The target is bacterial dihydrofolate reductase.

Target sequence: MDIVVYIATSLDGFIADKQGNIDWLINIDNPENSDFGFSEFLSDIDAIVMGRTTFETILSFDIEWPYIQPVFVLSNTMQELPLSLPANVTLMAGTAGEIKNTLNTLGYKRIYIDGGKTVQGFFAEDKVDELIITKIPVVLGEGIPLFISNSNKIEFSHCKTEVYLNSLVKSFYRKKII

Starting minibinder sequence: MLTEEEKRERFKEFAKEFLKRLEEEYDDINAEAVAKVLAELRKEGKADKEEIKELLKKEAEFGMGFASN

The two are predicted to dock like this:
């Protein structure tokens, strides 16, 4: 069973500017309306793990729930839930390792981790098996990093690279088993 | 009927205003702040459901999500 990170960064490794803004991602000129391979990626995903803040934000948009895969929303509390919770959403709690073990016991094979803080948590416990990272051709200089300090060295093997718009470089990496 | 270029320009203007209000009105970007700013822009006629869906889609396509908090 694989924990999969799918995320974009600046050339210098940031997922947002210092204020948390992502205008440098939103303003990418995309006349062909490409999704940069995201739909294809999701078609191979068995379940999604996302933070509770992300879940609540999606609900607040008052739009149709966008995910068909099972979604596990991370929450350490059993606070009040909407009665109309999407049928494919379940609350889950625990460390990255506990979450991975629980999902493995439930029989899931490929789990997408959604959100920068959630991703940081899985990297901190060395629980990421596959990294799909899109480099946006911008140097931010500072911001919210994908990789936080005090991480041990983790080695990855390159699998493939795809280029979109002659600009965005998406590379697929798999964690080396020692 | 709007062309694809006109739709892109409308979305860019919406996204710029959205990010500006988040930066000006909130110290930390979180789901409540995002929801409030989007609601304000919709009430003012400066955003519609399709532009909000496009914002969410772009957040998802890059794996950034509003879960940065």
């Amino acid at each position: 069973m694989d924990i999969v990170v799918y995320i974009a960064t600046s050339l210098d490794g940031f997922i947002a500017d210092k204020q948390g803004n992502i205008d440098w991602l939103i303003n990418i000129d995309n006349p062909e309306n490409s999704d940069f391979g995201f739909s294809e990626f999701l078609s191979d995903i068995d379940a999604i793990v996302m933070g509770r803040t992300t879940f609540e934000t999606i609900l607040s948009f008052d739009i149709e729930w966008p995910y068909i895969q099972p979604v596990f929303v991370l929450s350490n509390t059993m606070q009040e839930l909407p009665l109309s919770l999407p049928a494919n959403v379940t609350l889950m709690a625990g460390t990255a390792g506990e979450i991975k073990n629980t999902l493995n016991t439930l029989g899931y094979k490929r789990i997408y981790i959604d959100g920068g803080k959630t991703v940081q948590g899985f990297f901190a416990e060395d629980k990421v098996d596959e990294l799909i990272i899109t480099k946006i051709p911008v140097v931010l200089g500072e911001g919210i990093p994908l990789f936080i300090s005090n991480s041990n060295k983790i080695e990855f093997s390159h699998c493939k690279t795809e280029v979109y718009l002659n600009s965005l470089v998406k590379s697929f990496y798999r964690k080396k088993i020692i | 009927m709007l062309t694809e270029e006109e739709k892109r320009e409308r979305f860019k203007e919406f996204a710029k205003e959205f990010l500006k209000r988040l930066e000006e009105e909130y110290d930390d970007i979180n789901a409540e702040a995002v929801a409030k700013v989007l609601a304000e822009l919709r009430k003012e006629g400066k955003a519609d459901k399709e532009e909000i869906k496009e914002l969410l889609k772009k957040e998802a396509e890059f794996g950034m999500g509003f879960a940065s908090n």

All structures and binding outcomes described here were computed, and none was measured.

Replacing Ala60 with Pro, in the binder's third helix, was predicted to be deleterious. Alanine had rested against target Phe38, whereas the proline variant could not be placed reliably on the target. Proline lacks the backbone NH that a helix uses for hydrogen bonding, so it probably distorted this segment.

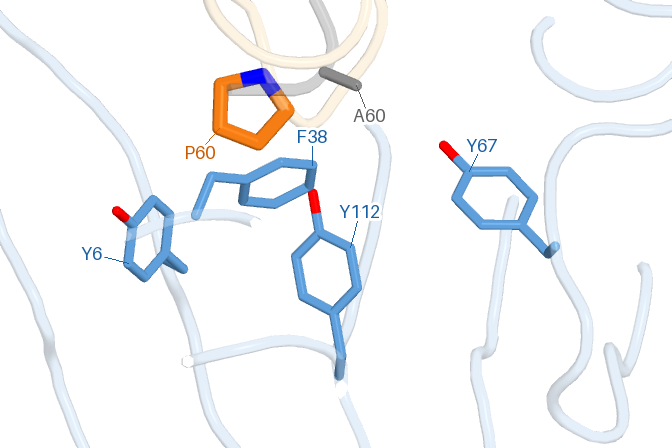
Ala60 to Pro near target Tyr6, Phe38, Tyr67 and Tyr112, with the old side chain gray, the new one orange and target residues blue. Each close-up shows one of several predicted models, with close polar atoms joined by dashes; the discussion ignores those that don't recur across predictions.

Glu59 to Met, in the same helix, ranked better and became the parent. Both side chains lay against target Ile22, a nonpolar partner that presumably suited methionine better than a carboxylate. Binder Lys49 also gained contact with target Asp62, and the binder's Gly65 backbone hydrogen-bonded to target Asp114, although binder Leu56 left target Ile58.

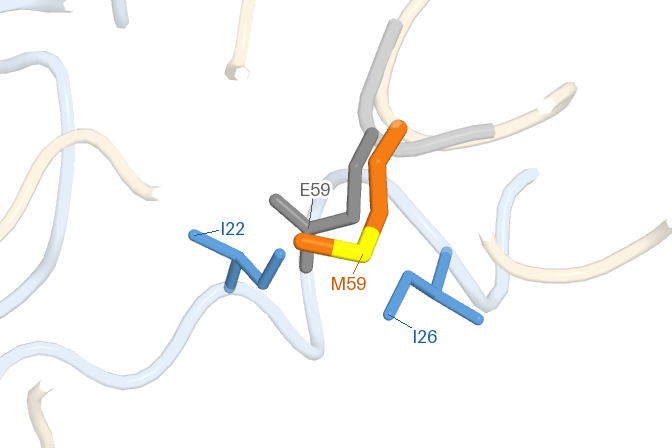
Glu59 to Met beside target Ile22 and Ile26.

Lys49 to Arg, earlier in the third helix, was predicted to be neutral and was not kept. Arginine preserved the hydrogen bond to the backbone of target Asp62 and the packing against target Ile63. It gave up lysine's salt bridge with Asp62, which suggests that this charge pair was dispensable.

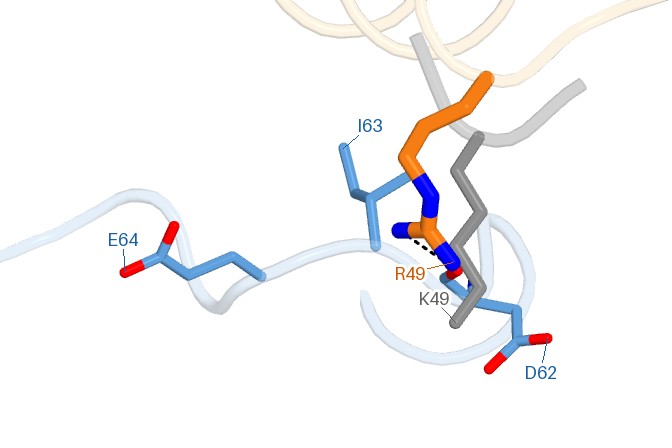
Lys49 to Arg near target Asp62, Ile63 and Glu64.

With Asp27 to Leu, in the loop after the first helix, the modelled interface deteriorated. Either residue only grazed target Gln19, so local contacts did not explain the result. Farther away, binder Lys49 lost its packing with target Ile63, and binder Lys53 its salt bridge with target Glu64.

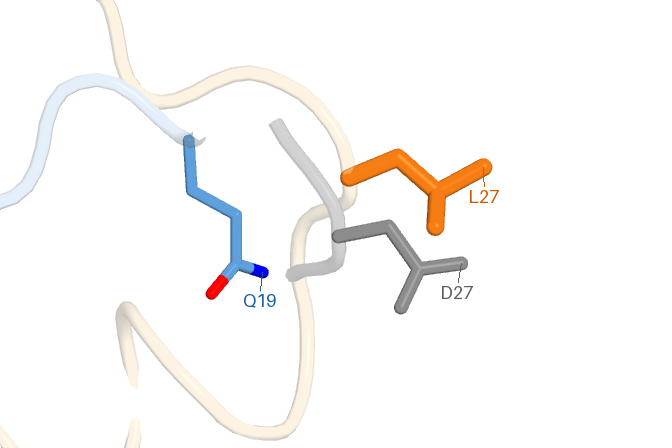
Asp27 to Leu beside target Gln19.

Ala31 to Met, in the second helix, ranked level with the parent, which stayed in place. Methionine packed against target Thr53 and Thr57, which alanine had scarcely reached. That gain may have been offset as binder Phe66 parted from target Thr57 and binder Leu56 from target Phe61.

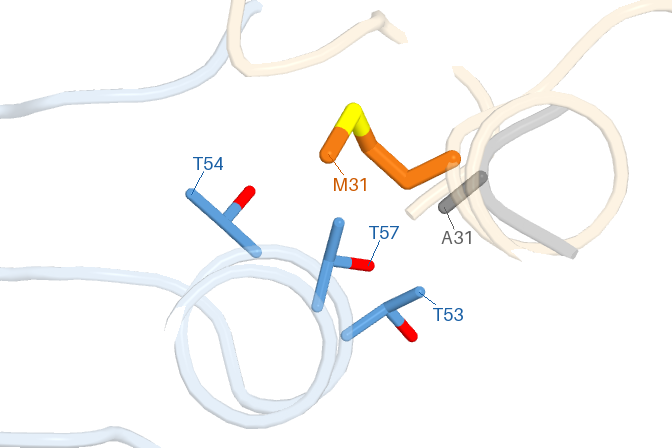
Ala31 to Met near target Thr53, Thr54 and Thr57.

Leu38 to Phe, also in the second helix, was predicted to be tolerated, without an advantage to carry forward. Both residues leaned on target Phe61, and an aromatic partner apparently served that ring no better than an aliphatic one. The backbone hydrogen bond from binder Gly65 to target Asp114 disappeared.

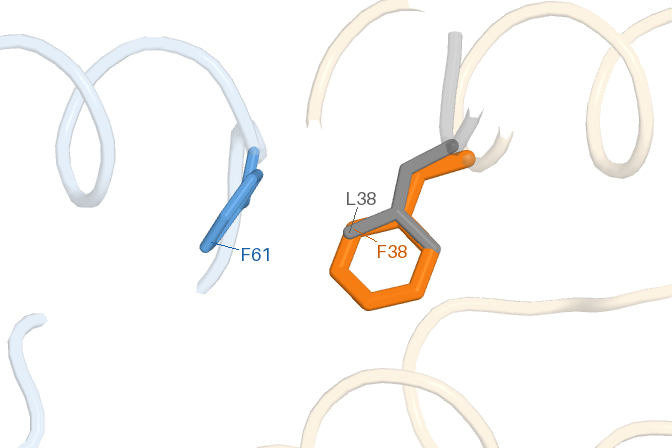
Leu38 to Phe beside target Phe61.

At the binder's C-terminus, Asn69 to Glu left the ranking about the same and was not retained. Asparagine had only brushed target Thr53 and Lys117. Glutamate packed against Thr53 and hydrogen-bonded to it, while its backbone bonded to target Lys117 and Thr118. The cost of ordering and desolvating a flexible chain end may have cancelled these additions.

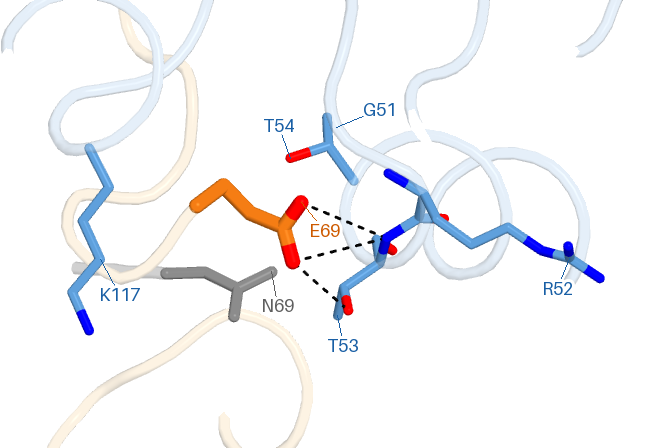
Asn69 to Glu near target Arg52, Thr53, Thr54 and Lys117.

Glu61 to Lys, in the third helix, was predicted to weaken binding. Glutamate had packed against target Asp35 and Phe38, but the lysine variant had no dependable binding arrangement. A positive charge might have seemed the better neighbor for aspartate, so simple charge pairing did not account for this outcome.

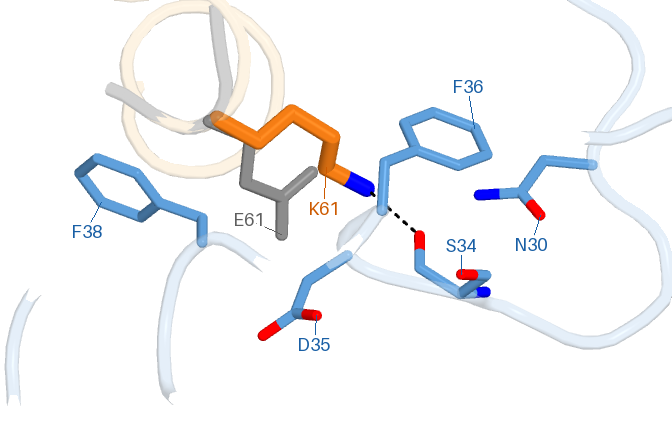
Glu61 to Lys near target Asp35, Phe36 and Phe38.

Lys53 to His, in the same helix, was predicted to be neutral, leaving the parent unchanged. Histidine maintained the contact with target Ile63 but not the salt bridge to target Glu64. As at binder position 49, the charge pair seemed to contribute little.

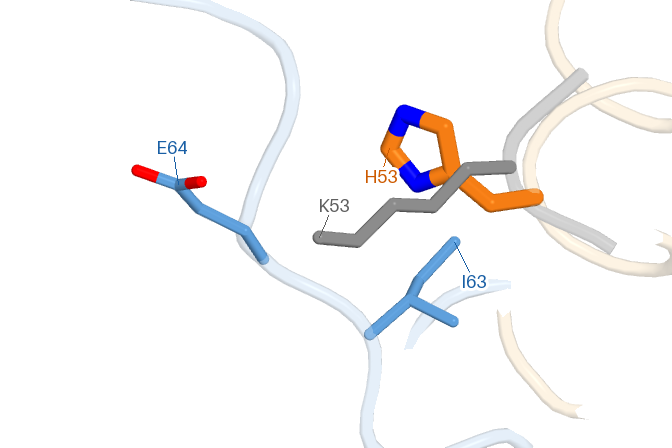
Lys53 to His beside target Ile63 and Glu64.

Ala60 to Leu ranked far better, and this variant became the parent. Where alanine had packed only against target Phe38, leucine also reached target Ile58, Pro66 and Tyr67. It probably filled a hydrophobic space while, unlike proline, supporting the third helix. The binder shifted as well: its Ile29 moved from target Gln19, Gly20 and Asn21 to Ile22, its Ala31 met target Glu56, and its Val34 met target Ser60. Some of the benefit may have come from this repositioning.

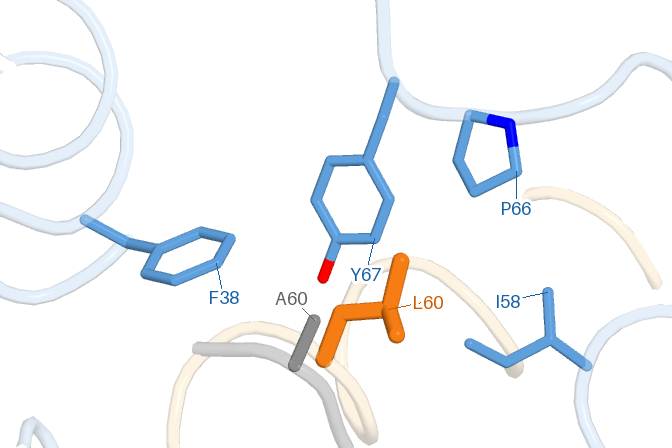
Ala60 to Leu among target Phe38, Ile58, Pro66 and Tyr67.

Met64 to Tyr, in the C-terminal loop, was predicted to be damaging. Methionine had packed against target Thr54 and Asp114, with a backbone hydrogen bond to the latter, whereas tyrosine made only glancing contact with Asp114. The rigid ring probably could not follow the path of the flexible methionine. Binder Ile29 and Phe66 also slipped off target Ile22 and Leu25, respectively.

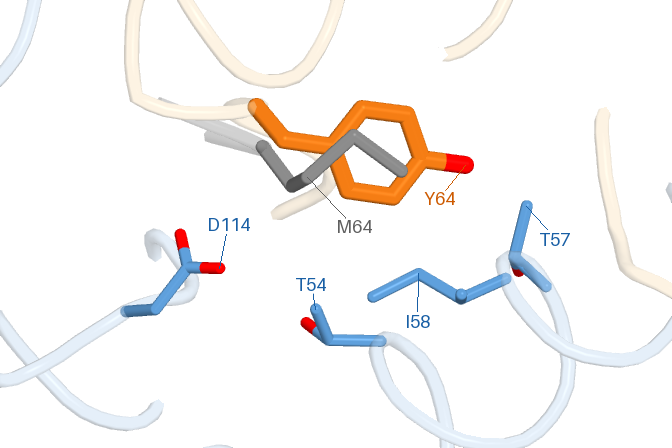
Met64 to Tyr near target Thr54, Thr57, Ile58 and Asp114.

Ile29 to Gln, in the loop before the second helix, ranked far worse. Isoleucine had sat against target Ile22, while glutamine merely skimmed target Gln19 and Gly20. Binder Phe66 also traded target Leu25 for Thr57. A polar amide was apparently a poor substitute for a branched hydrocarbon against this target loop.

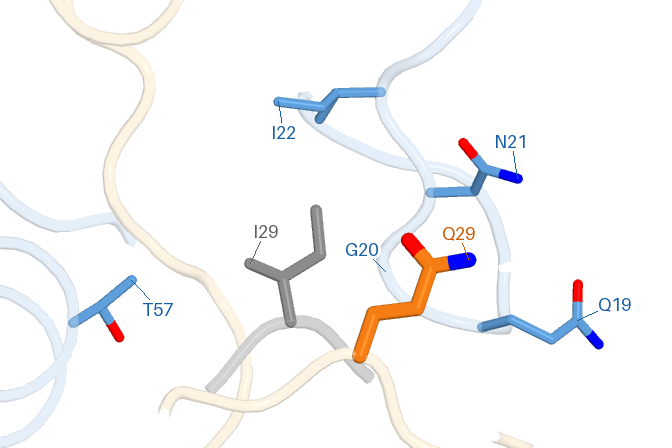
Ile29 to Gln near target Gln19, Gly20, Asn21 and Ile22.

Phe66 to Ile, in the C-terminal loop, was predicted to weaken binding. The ring had touched target Ile22 and Leu25, but isoleucine found no consistent partner, and binder Ile29 lost target Ile22 too. Since both side chains are hydrophobic, reach and shape were the likely difference.

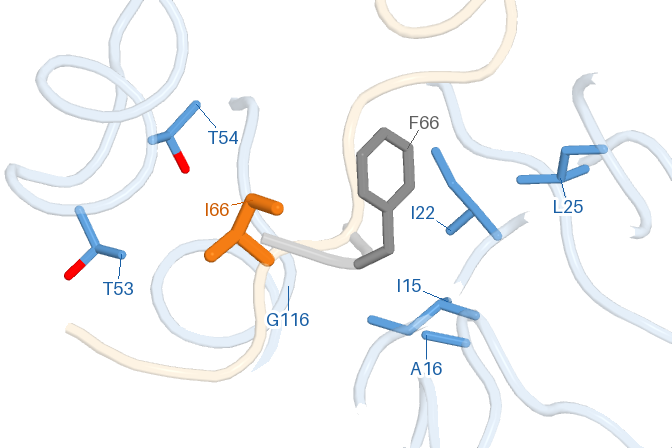
Phe66 to Ile near target Ile15, Ile22, Leu25 and Thr54.

Glu54 to Arg, in the third helix, made no appreciable difference to the ranking and was not adopted. Both residues stayed at the fringe of target Asn33, probably too peripheral for the charge reversal to matter. Binder Phe62 lost contact with target Ile136 without evident cost.

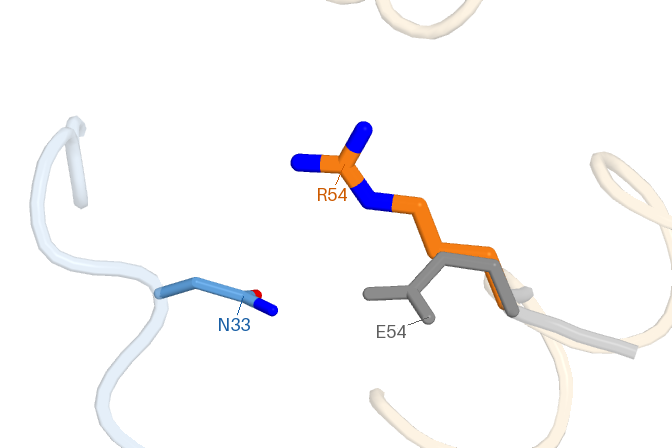
Glu54 to Arg beside target Asn33.

With Val34 to Asn, in the second helix, the modelled interface deteriorated sharply. Valine had nestled against target Ser60 and Phe61, whereas the placement of the asparagine variant was uncertain. A polar amide would be expected to suit the aromatic surface poorly, and asparagine may also have destabilized the helix.

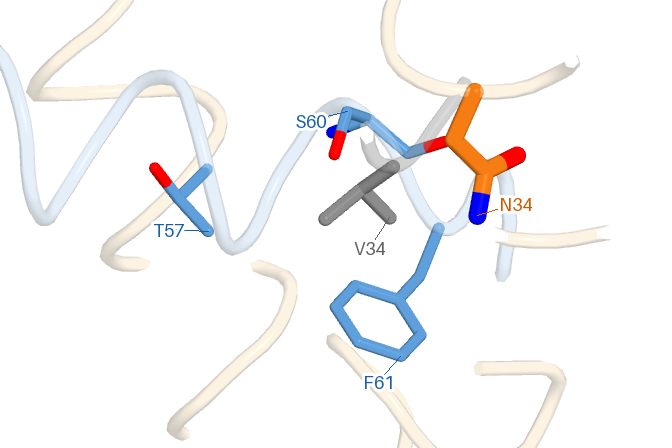
Val34 to Asn, overlaid on the parent's pose, near target Thr57, Ser60 and Phe61.

Leu19 to Phe, in the first helix, was predicted to be beneficial and was carried into the parent. Phenylalanine kept leucine's contacts with target Ile22, Asp23 and Ile26, and added packing and a backbone hydrogen bond with target Asn21. The broader side chain probably covered this stretch more fully. Binder Glu23 and Ile29 settled against target Gln19, though Glu23 also neared the like-charged target Asp17. The gain came despite binder Ile29, Leu60 and Phe62 losing target Ile22, Phe38 and Ile136, respectively.

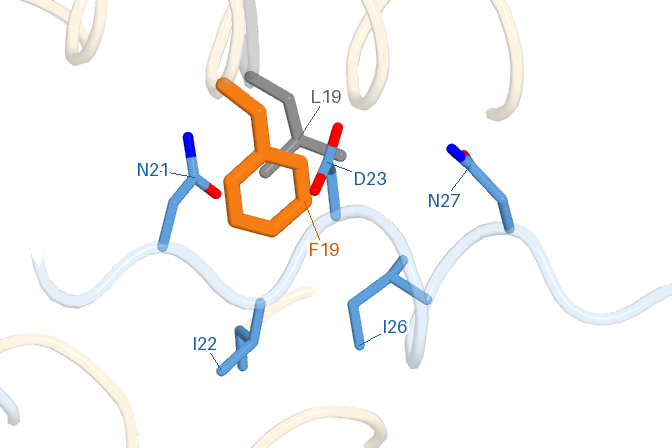
Leu19 to Phe near target Asn21, Ile22, Asp23 and Ile26.

Phe62 to Leu, at the end of the third helix, was predicted to be strongly deleterious. Leucine retained the backbone hydrogen bond with target Ala8 and the packing against target Ala8, Leu25 and Phe36, but no longer reached target Ile28. Among other rearrangements, binder Ala67 lost its backbone hydrogen bond to target Gly20. With so much contact preserved, the large penalty suggested that the ring's volume and flat shape mattered.

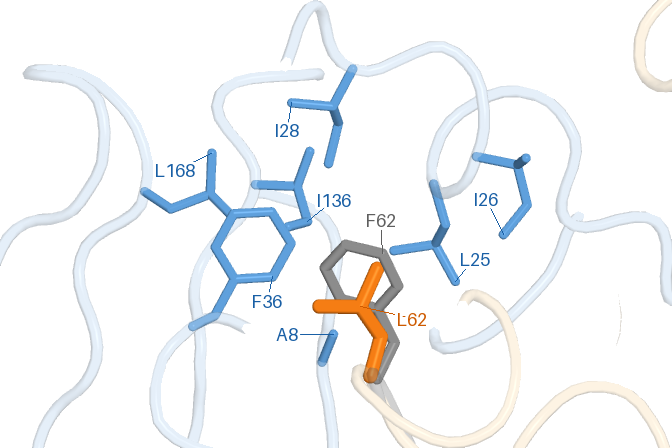
Phe62 to Leu among target Ala8, Leu25, Ile28 and Phe36.

The best design combined Glu59 to Met, Ala60 to Leu and Leu19 to Phe. It ranked far better than the starting minibinder, and its interface was predicted with confidence.

Final sequence: MLTEEEKRERFKEFAKEFFKRLEEEYDDINAEAVAKVLAELRKEGKADKEEIKELLKKMLEFGMGFASN

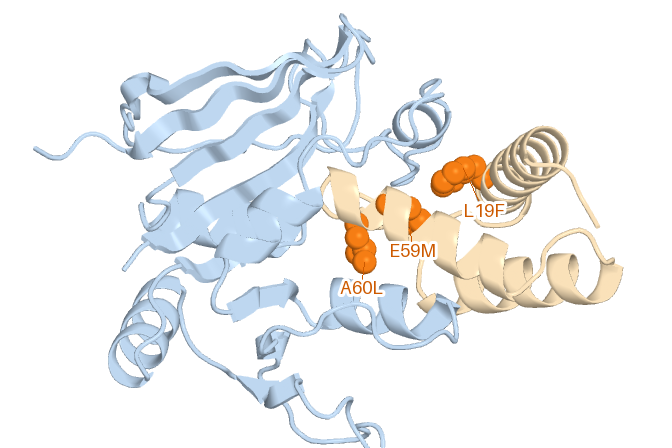
The final complex, with the target pale blue, the binder pale orange and the replaced side chains Phe19, Met59 and Leu60 as orange spheres.

The predictions favored a binder whose third helix presented well-fitted hydrophobic side chains. Met59 lay against target Ile22, Ile26 and Phe61, Leu60 against target Ile58, Pro66 and Tyr67, and the aromatic Phe62 among target Ala8, Leu25, Ile28 and Phe36. Around that helix, they favored rings at binder positions 19 and 66 beside target Ile22, a nonpolar Ile29 against the target's Gln19 to Ile22 loop, a nonpolar Val34 against target Phe61, and a flexible Met64 near target Thr54.

The replacements to avoid, by the same predictions, were proline at binder position 60, polar amides at 29 and 34, smaller aliphatic residues at 62 and 66, and tyrosine at 64. Binder Asp27 and Glu61 were also preferred to the alternatives tried, for unclear reasons. Binder positions 31, 38, 49, 53, 54 and 69 each tolerated a replacement without benefit, even where it added hydrogen bonds. The predicted gains all came from larger or less polar side chains at positions that already packed against a hydrophobic target residue.